The target was a translation elongation factor-like protein from a Candidatus Heimdallarchaeota archaeon.

Target sequence: MLAEEKVGEVFKFFAEPSVAAINVSDEIKIGDEIQFLGATTCFKMKVKSMEIEGESVEKVTAGQKVGIKVPERVRPNDEVYRVTE

Starting antibody Fv: VH: EVQLQESGPSLVKPSQTLSLTCSVTGDAITSNIWSWIRKFPGNKLEYMGYIYDDGSTAYHPSLKSRISITRDTSKNQHYLQLSSVTTEDTATYYCANGPPEYWGEGTLVTVSA VL: DIVLTQSPATLSVTPGDSVSLSCRASQSVSAMLHWYQQKSHESPRLLIKYVSRRESGIPSRFSGSGSGTDFTLSINSVETEDFGMYFCQQAYLSDMTFGGGTKLEIK

The predicted pose of the binder on its target:
């Protein structure tokens, strides 16, 4: 059973670079496995890089806005969860 | 928070077009996916279609020739039009935000001669 | 269309019983499976999203489980306020359908 902690919510998707812009609500670190869940969105990924305003970061915390490159389209209000096994 | 309210006629004659309005408060319709769902007598639910945040639509194949979902972003409203109705279109009609769906109050529409 | 088959069609129980409601999909719907409750004269209410995620404000006696094609809504110790209709919905790849529902009624 997946442990399910919401870590953020998508507010914008940049199609050309395939980047999700996320309002962070709990810590996300490089190496975390996260899951995007929305109306038409359902996928998991490992966080390999994150950017705040174009600068690479290793960790983000609640209240920050982060860009994460994603393998599939996401939409505003898609939820982001940390996956634990 | 986000509230959805259906409005429109409660009685429509066969062969006419059923037109309903969904009024949304508490969020902009351009930031969500909005759907129309109906419940027939006998508790059967049918997903009619939805409008994406970019204005594109998807419709249930059985309704595709008769259905239109549109929006007016300045009024924060979505609209359902279902043409050439019959008594089999009698149902409670819901607008919703989703999926997963957050439902409006619903409005009963009766199609009767 | 992806067909969702809910069983049983009607489930008659006494308050305090624990029950399980089944939803079976004709093909995999991944995690895109949601559960709703509809009481008489009310709109449907979201109970469980994405198979097992309880919606905020939903009592902990409700839980969801399953994967792929077989899904279960469980109600531990049914309360009188729980009687009504229960529907599953799949939203996989924008092909969205509802199950036929299970009526939970007092014995």
């Amino acid at each position: 059973m997946l442990a399910e902690e919401k870590v953020g919510e998508v507010f914008k998707f940049f199609a050309e670079p395939s980047v999700a812009a996320i309002n962070v609500s709990d810590e996300i670190k490089i190496g975390d496995e996260i899951q995007f869940l929305g109306a038409t969105t359902c996928f998991k990924m490992k966080v390999k890089s994150m950017e705040i305003e174009g600068e690479s970061v290793e960790k983000v915390t609640a209240g920050q806005k982060v860009g994460i490159k994603v393998p599939e389209r996401v939409r505003p209000n898609d939820e982001v969860y940390r996956v634990t096994e | 928070e986000v509230q959805l309210q259906e409005s429109g006629p409660s009685l429509v004659k066969p062969s006419q077009t059923l037109s309903l309005t969904c009024s949304v408060t508490g969020d902009a319709i351009t930031s969500n996916i909005w759907s129309w769902i109906r419940k027939f007598p006998g508790n059967k639910l049918e997903y009619m279609g939805y409008i994406y945040d970019d204005g594109s639509t998807a419709y249930h194949p059985s309704l595709k020739s008769r259905i239109s979902i549109t929006r007016d972003t300045s009024k924060n409203q979505h609209y359902l039009q279902l043409s050439s109705v019959t008594t089999e279109d009698t149902a409670t009609y819901y607008c919703a935000n989703g999926p997963p769906e957050y439902w409006g109050e619903g409005t009963l529409v009766t199609v009767s001669a | 269309d992806i067909v969702l088959t809910q069983s049983p069609a009607t489930l008659s129980v006494t308050p305090g019983d624990s029950v399980s409601l089944s939803c079976r999909a004709s093909q995999s719907v991944s995690a895109m499976l949601h559960w709703y409750q509809q009481k008489s004269h009310e709109s449907p209410r979201l109970l469980i999203k994405y198979v097992s995620r309880r919606e905020s404000g939903i009592p902990s006696r409700f839980s969801g489980s399953g994967s792929g094609t077989d899904f279960t809504l469980s109600i531990n110790s049914v309360e009188t306020e729980d009687f009504g209709m229960y529907f599953c919905q799949q939203a996989y790849l924008s092909d969205m359908t509802f199950g036929g529902g299970t009526k939970l009624e007092i014995k």

Every structure and binding outcome described here was predicted by computation, and none was measured.

The first step introduced H:p.Gly98Glu in CDR-H3 (H: and L: mark the antibody's heavy and light chains, each numbered sequentially; target residues carry no prefix). The glycine lay at the very edge of contact with Ala39. Predicted binding was weaker than for the starting Fv, which remained the working design. The variant could not be placed reliably on the target, but a long, charged side chain may have been hard to accommodate there.

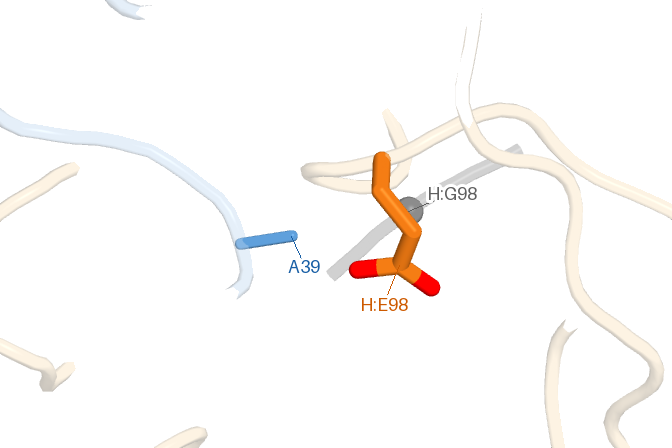
H:p.Gly98Glu beside Ala39, with the old residue in gray, the new one in orange and the target in blue. In every panel, a dashed line is a polar contact in that particular model; the text counts only contacts that most of the models share.

The next step combined H:p.Asn32Ser/L:p.Arg53Asn. H:Asn32 in CDR-H1 only grazed Asn77, whereas L:Arg53 in CDR-L2 rested against Leu37 and Tyr81. With both substitutions in place, modelled binding was weaker than for the working design, and they were dropped. No dependable binding geometry emerged. A short, polar asparagine may have covered the Leu37 and Tyr81 surface poorly, although neither substitution was tested alone.

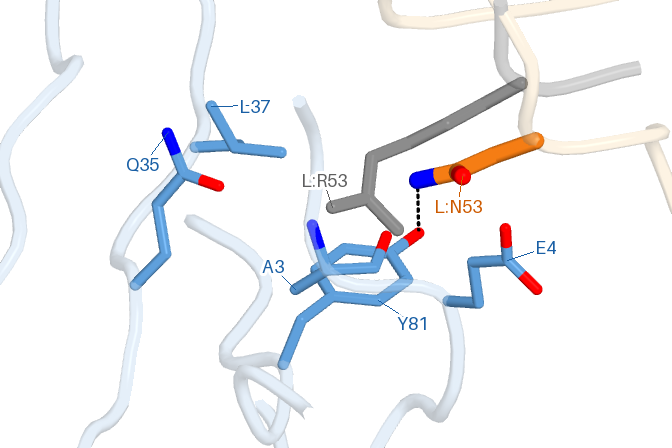
L:p.Arg53Asn with target residues Glu4, Gln35, Leu37 and Tyr81.

In CDR-H3, H:p.Pro99Ile replaced a proline that packed against Ala39. When it was introduced, the predicted complex was tighter, and the variant became the working design. The isoleucine itself only brushed Ala39. Elsewhere, H:Asp54 gained a salt bridge to Arg75, and L:Arg53 lost its packing against Leu37. The benefit was therefore probably indirect, perhaps because removing the proline's backbone constraint let the antibody settle differently.

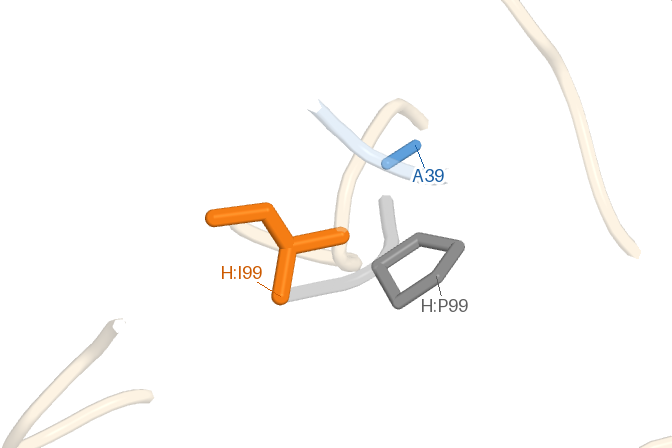
H:p.Pro99Ile next to target Ala39.

The pair L:p.Ala31Asn/L:p.Met96Tyr altered two residues with only marginal contacts: L:Ala31 in CDR-L1, near Gln35, Leu37 and Cys42, and L:Met96 in CDR-L3, near Ala39 and Thr40. In this variant, the computed interaction was greatly weakened, and the pair was not kept. The new side chains had the same marginal contacts, while L:Met32 lost its packing against Thr40. Added bulk may have disturbed the fit around this target loop, but the contacts hardly explained so large a decline.

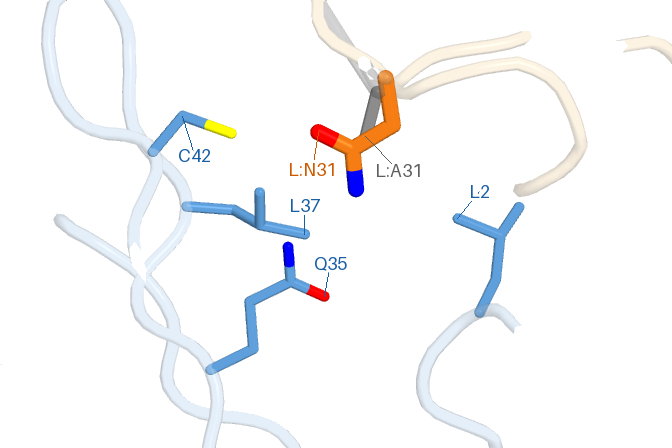
L:p.Ala31Asn among target residues Leu2, Gln35, Leu37 and Cys42.

In CDR-H2, H:p.Asp53Ala replaced an aspartate that formed a salt bridge with Arg75 and lay against Pro76. It yielded a binder expected to grip the target about as firmly as the working design, which was retained. The alanine made no consistent contact. H:Tyr52 gained a hydrogen bond to Thr40, and the backbone hydrogen bond with Asn77 passed from H:Ser31 to H:Thr30. This salt bridge thus appeared dispensable, possibly because H:Asp54 already engaged Arg75.

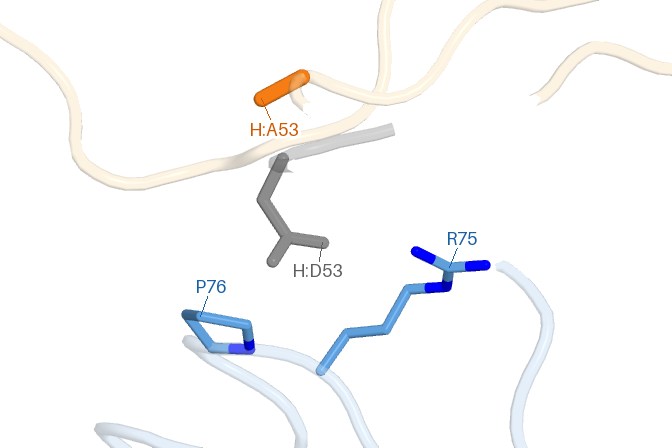
H:p.Asp53Ala with target Arg75 and Pro76.

The neighboring substitution H:p.Tyr52Trp enlarged an aromatic residue that sat against Thr40 and Arg75. Predicted binding was equivalent to that of the working design, so the tyrosine stayed. Tryptophan kept both packing contacts and formed a hydrogen bond to Thr40. The site seemed to tolerate a larger ring bearing a hydrogen-bond donor without rewarding it.

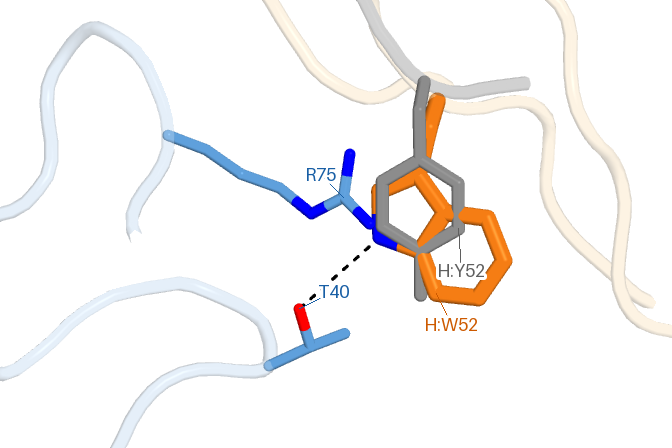
H:p.Tyr52Trp with target Thr40 and Arg75.

In CDR-H1, H:p.Ser31Thr added a methyl group to a residue that shared a backbone hydrogen bond with Asn77. With threonine in place, modelled binding was about the same, and the working design was unchanged. The threonine only skimmed Pro76 and Asn77, and H:Asp53 no longer packed against Pro76. These contacts probably contributed little, since losing them carried no evident cost.

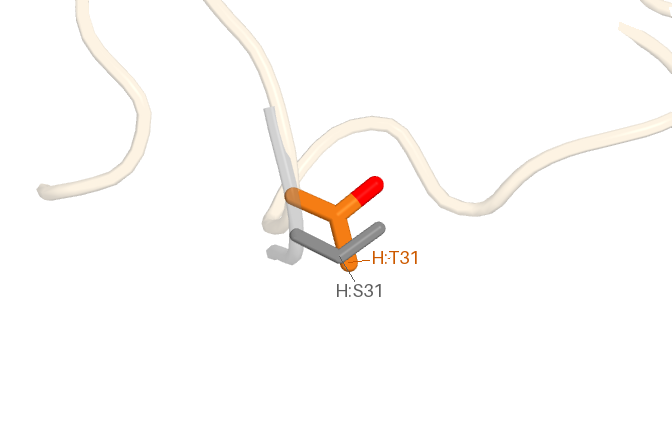
H:p.Ser31Thr, with no target residue near enough to be drawn.

In CDR-L1, L:p.Met32Tyr replaced a methionine that lay across Thr40, Thr41 and Cys42. When it was introduced, the predicted complex was much weaker, and methionine was retained. The variant had no reliable bound arrangement from which to read contacts. A flexible methionine can mold itself to a surface, and the broad, rigid tyrosine ring plausibly did not fit the same space.

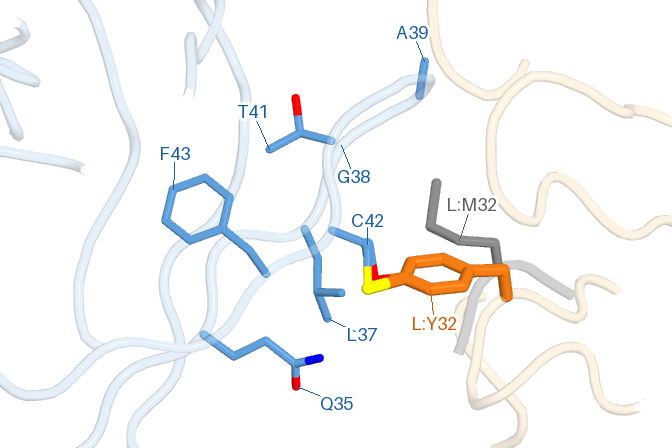
L:p.Met32Tyr with target residues including Leu37, Gly38, Ala39, Thr41 and Cys42.

The step L:p.Met32Ser/L:p.Tyr50Trp changed that methionine together with a CDR-L2 tyrosine, which covered Leu37 and Gly38 and hydrogen-bonded to the Gly38 backbone. In this variant, the computed interaction was severely weakened, and both substitutions were discarded. Serine kept only a faint contact with Cys42, while tryptophan preserved the packing but not the hydrogen bond. The salt bridge from H:Asp54 to Arg75 also disappeared. Lost packing and lost hydrogen bonding may both have mattered, but their shares could not be separated.

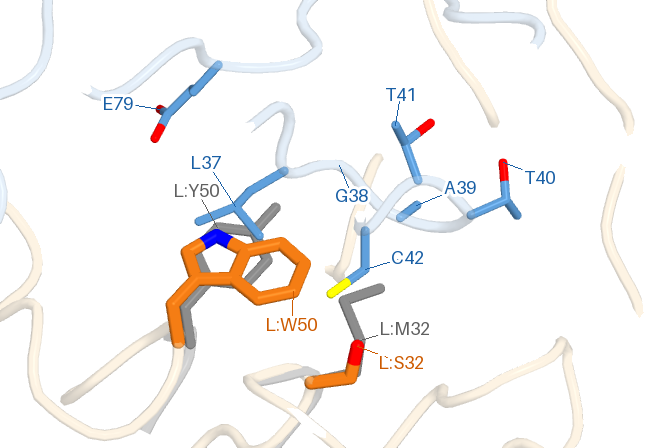
L:p.Met32Ser/L:p.Tyr50Trp with the target segment from Leu37 to Cys42, and Glu79.

Next, H:p.Ser56Ile/L:p.Tyr50Met replaced the same tyrosine along with a CDR-H2 serine that had no regular target contact. This yielded a binder predicted to hold the target less firmly than the working design, and it was set aside. The methionine reached Leu37 but lost both interactions with Gly38, and the isoleucine scarcely met Arg75. H:Tyr52 gained a hydrogen bond to Thr40, but H:Asp53 lost its contacts with Arg75 and Pro76, and H:Ser31 its bond to Asn77. The result was consistent with a role for the L:Tyr50 hydroxyl, without isolating it.

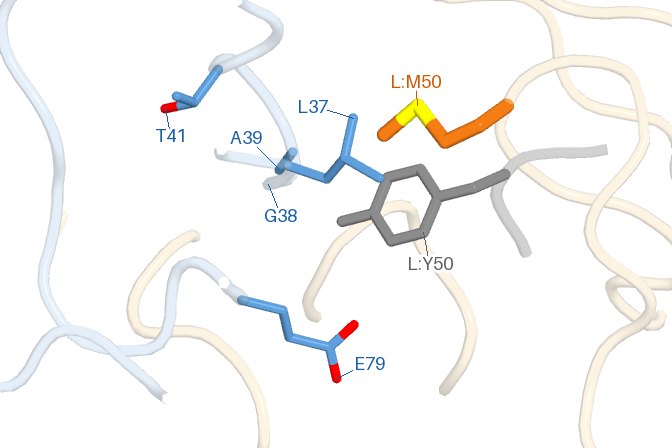
L:p.Tyr50Met with target residues Leu37, Gly38, Ala39, Thr41 and Glu79.

Two adjacent CDR-L2 residues changed in L:p.Ser52Thr/L:p.Arg53Ser. L:Ser52 lightly touched Met1, while L:Arg53 at this stage packed against Glu4 and Tyr81, forming a salt bridge with Glu4 and a hydrogen bond to its backbone. Predicted binding was equivalent to that of the working design, and the pair was not adopted. The threonine grazed Leu2 and Ala3, and the new serine grazed Tyr81. Meanwhile, L:Ala31 gained packing against Leu37, L:Tyr50 against Tyr81, and H:Asp53 formed a salt bridge with Arg73. Either these gains compensated or the Glu4 contacts were worth little.

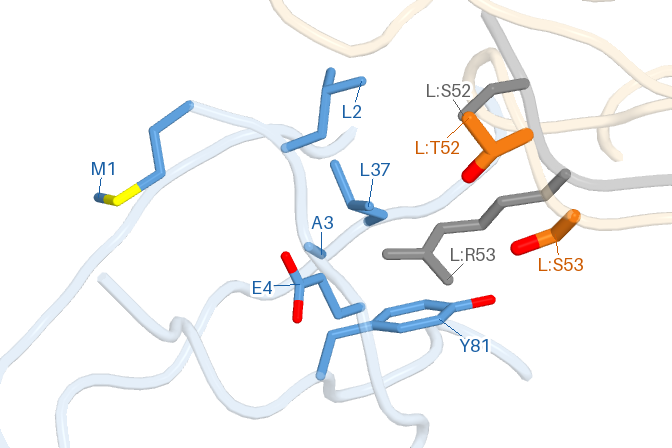
L:p.Ser52Thr/L:p.Arg53Ser with target residues Met1 to Glu4, Leu37 and Tyr81.

In CDR-H2, H:p.Asp53Gly/H:p.Ser56Asp replaced the aspartate that contacted Arg75 and Pro76 and the serine that lacked a stable partner. With both in place, modelled binding was stronger, and this became the working design. The glycine made no lasting contact, but H:Asp56 took up a salt bridge with Arg75, and H:Tyr52 gained a hydrogen bond to Thr40. Since net charge was unchanged, position 56 may have presented the carboxylate more favorably, although the glycine's backbone freedom could also have helped.

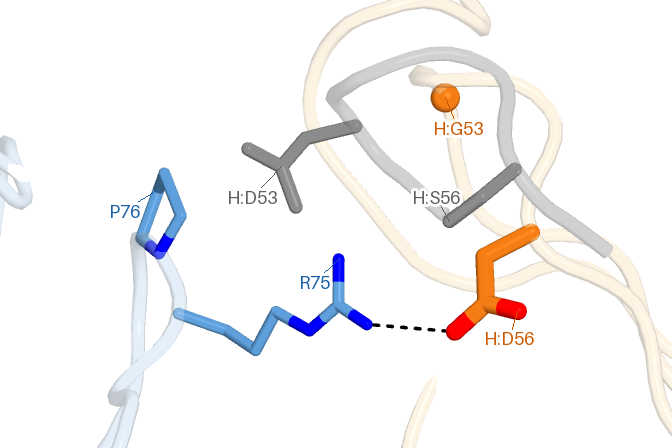
H:p.Asp53Gly/H:p.Ser56Asp with target Arg75 and Pro76.

The substitution H:p.Tyr52Phe removed the hydroxyl from a tyrosine that now hydrogen-bonded to Thr40 while packing against Thr40 and Arg75. When it was introduced, the predicted complex was weaker, so tyrosine was kept. Phenylalanine retained the packing and lost only the hydrogen bond. Together with the tolerance of tryptophan, this suggested a preference for an aromatic residue able to bond to Thr40.

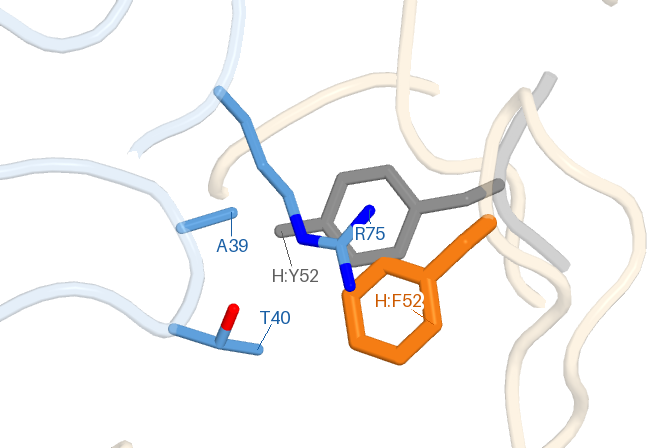
H:p.Tyr52Phe with target Ala39, Thr40 and Arg75.

In CDR-L2, L:p.Arg53Val replaced an arginine whose only contact in the current working design was packing against Tyr81. In this variant, the computed interaction was strengthened, and valine was carried forward. It also packed against Tyr81, and L:Tyr50 gained a hydrogen bond to the Leu37 backbone. A compact hydrophobic side chain probably covered the ring without the cost of ordering a long, charged one. The polar asparagine and serine had brought no gain here, though both were tested alongside other substitutions.

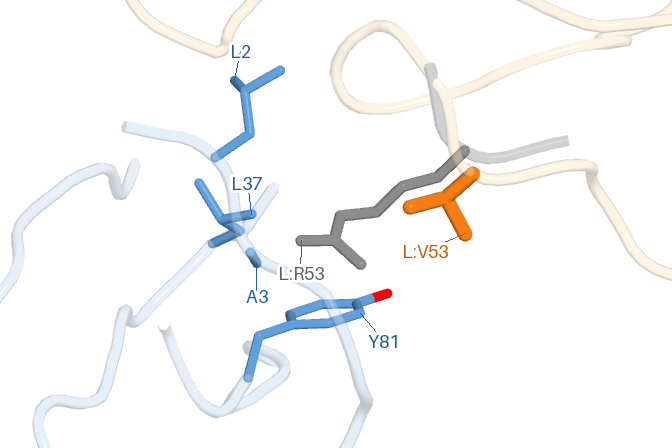
L:p.Arg53Val with target Leu2, Ala3, Leu37 and Tyr81.

In CDR-H2, H:p.Asp54Thr replaced an aspartate that formed salt bridges with Arg73 and Arg75. It yielded a binder expected to grip less firmly than the working design, and aspartate was retained. Threonine made only glancing contact with the arginines, most likely because a neutral hydroxyl could not replace the attraction of a carboxylate.

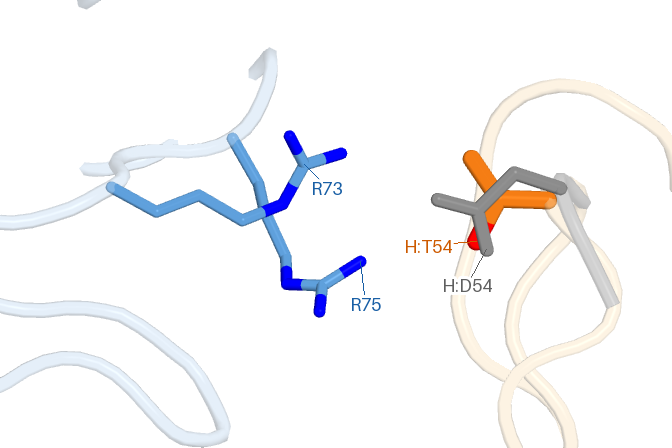
H:p.Asp54Thr with target Arg73 and Arg75.

The best design overall carried H:p.Asp53Gly/H:p.Ser56Asp/H:p.Pro99Ile/L:p.Arg53Val. It was predicted to bind far better than the starting Fv, with a confidently modelled interface.

Final Fv: VH: EVQLQESGPSLVKPSQTLSLTCSVTGDAITSNIWSWIRKFPGNKLEYMGYIYGDGDTAYHPSLKSRISITRDTSKNQHYLQLSSVTTEDTATYYCANGIPEYWGEGTLVTVSA VL: DIVLTQSPATLSVTPGDSVSLSCRASQSVSAMLHWYQQKSHESPRLLIKYVSVRESGIPSRFSGSGSGTDFTLSINSVETEDFGMYFCQQAYLSDMTFGGGTKLEIK

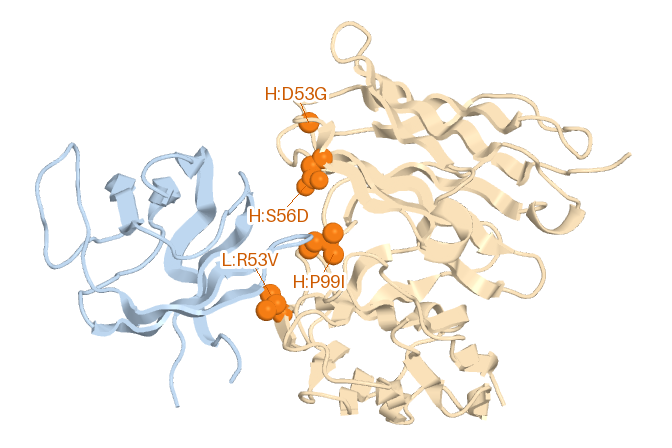
The final complex, with the target in pale blue, the antibody in pale orange and side chains that differ from the start as orange spheres.

For this target, the predictions favored a close fit around the segment from Leu37 to Cys42. L:Tyr50 packed against Leu37 and Gly38 and hydrogen-bonded to their backbone, while the flexible L:Met32 spanned Thr40 to Cys42. H:Ile33 and H:Tyr50, neither of which was varied, covered Ala39 and Thr40 respectively, and H:Tyr52 supplied the preferred combination of an aromatic ring and a hydrogen bond to Thr40.

Beside this core, the predictions favored acidic residues at H:54 and H:56 facing the basic patch of Arg73 and Arg75, a small hydrophobic residue at L:53 against Tyr81, and isoleucine over proline at H:99. The salt bridge from L:Lys49 to Glu79 and the packing of L:Val51 against Leu2 completed the interface but went untested. The models argued against glutamate at H:98, tyrosine at L:32, and removing the charge of H:Asp54 or the hydrogen bond of H:Tyr52. On the less direct evidence of paired substitutions, they also disfavored replacing L:Tyr50, shortening L:Met32, or enlarging L:Ala31 and L:Met96 together.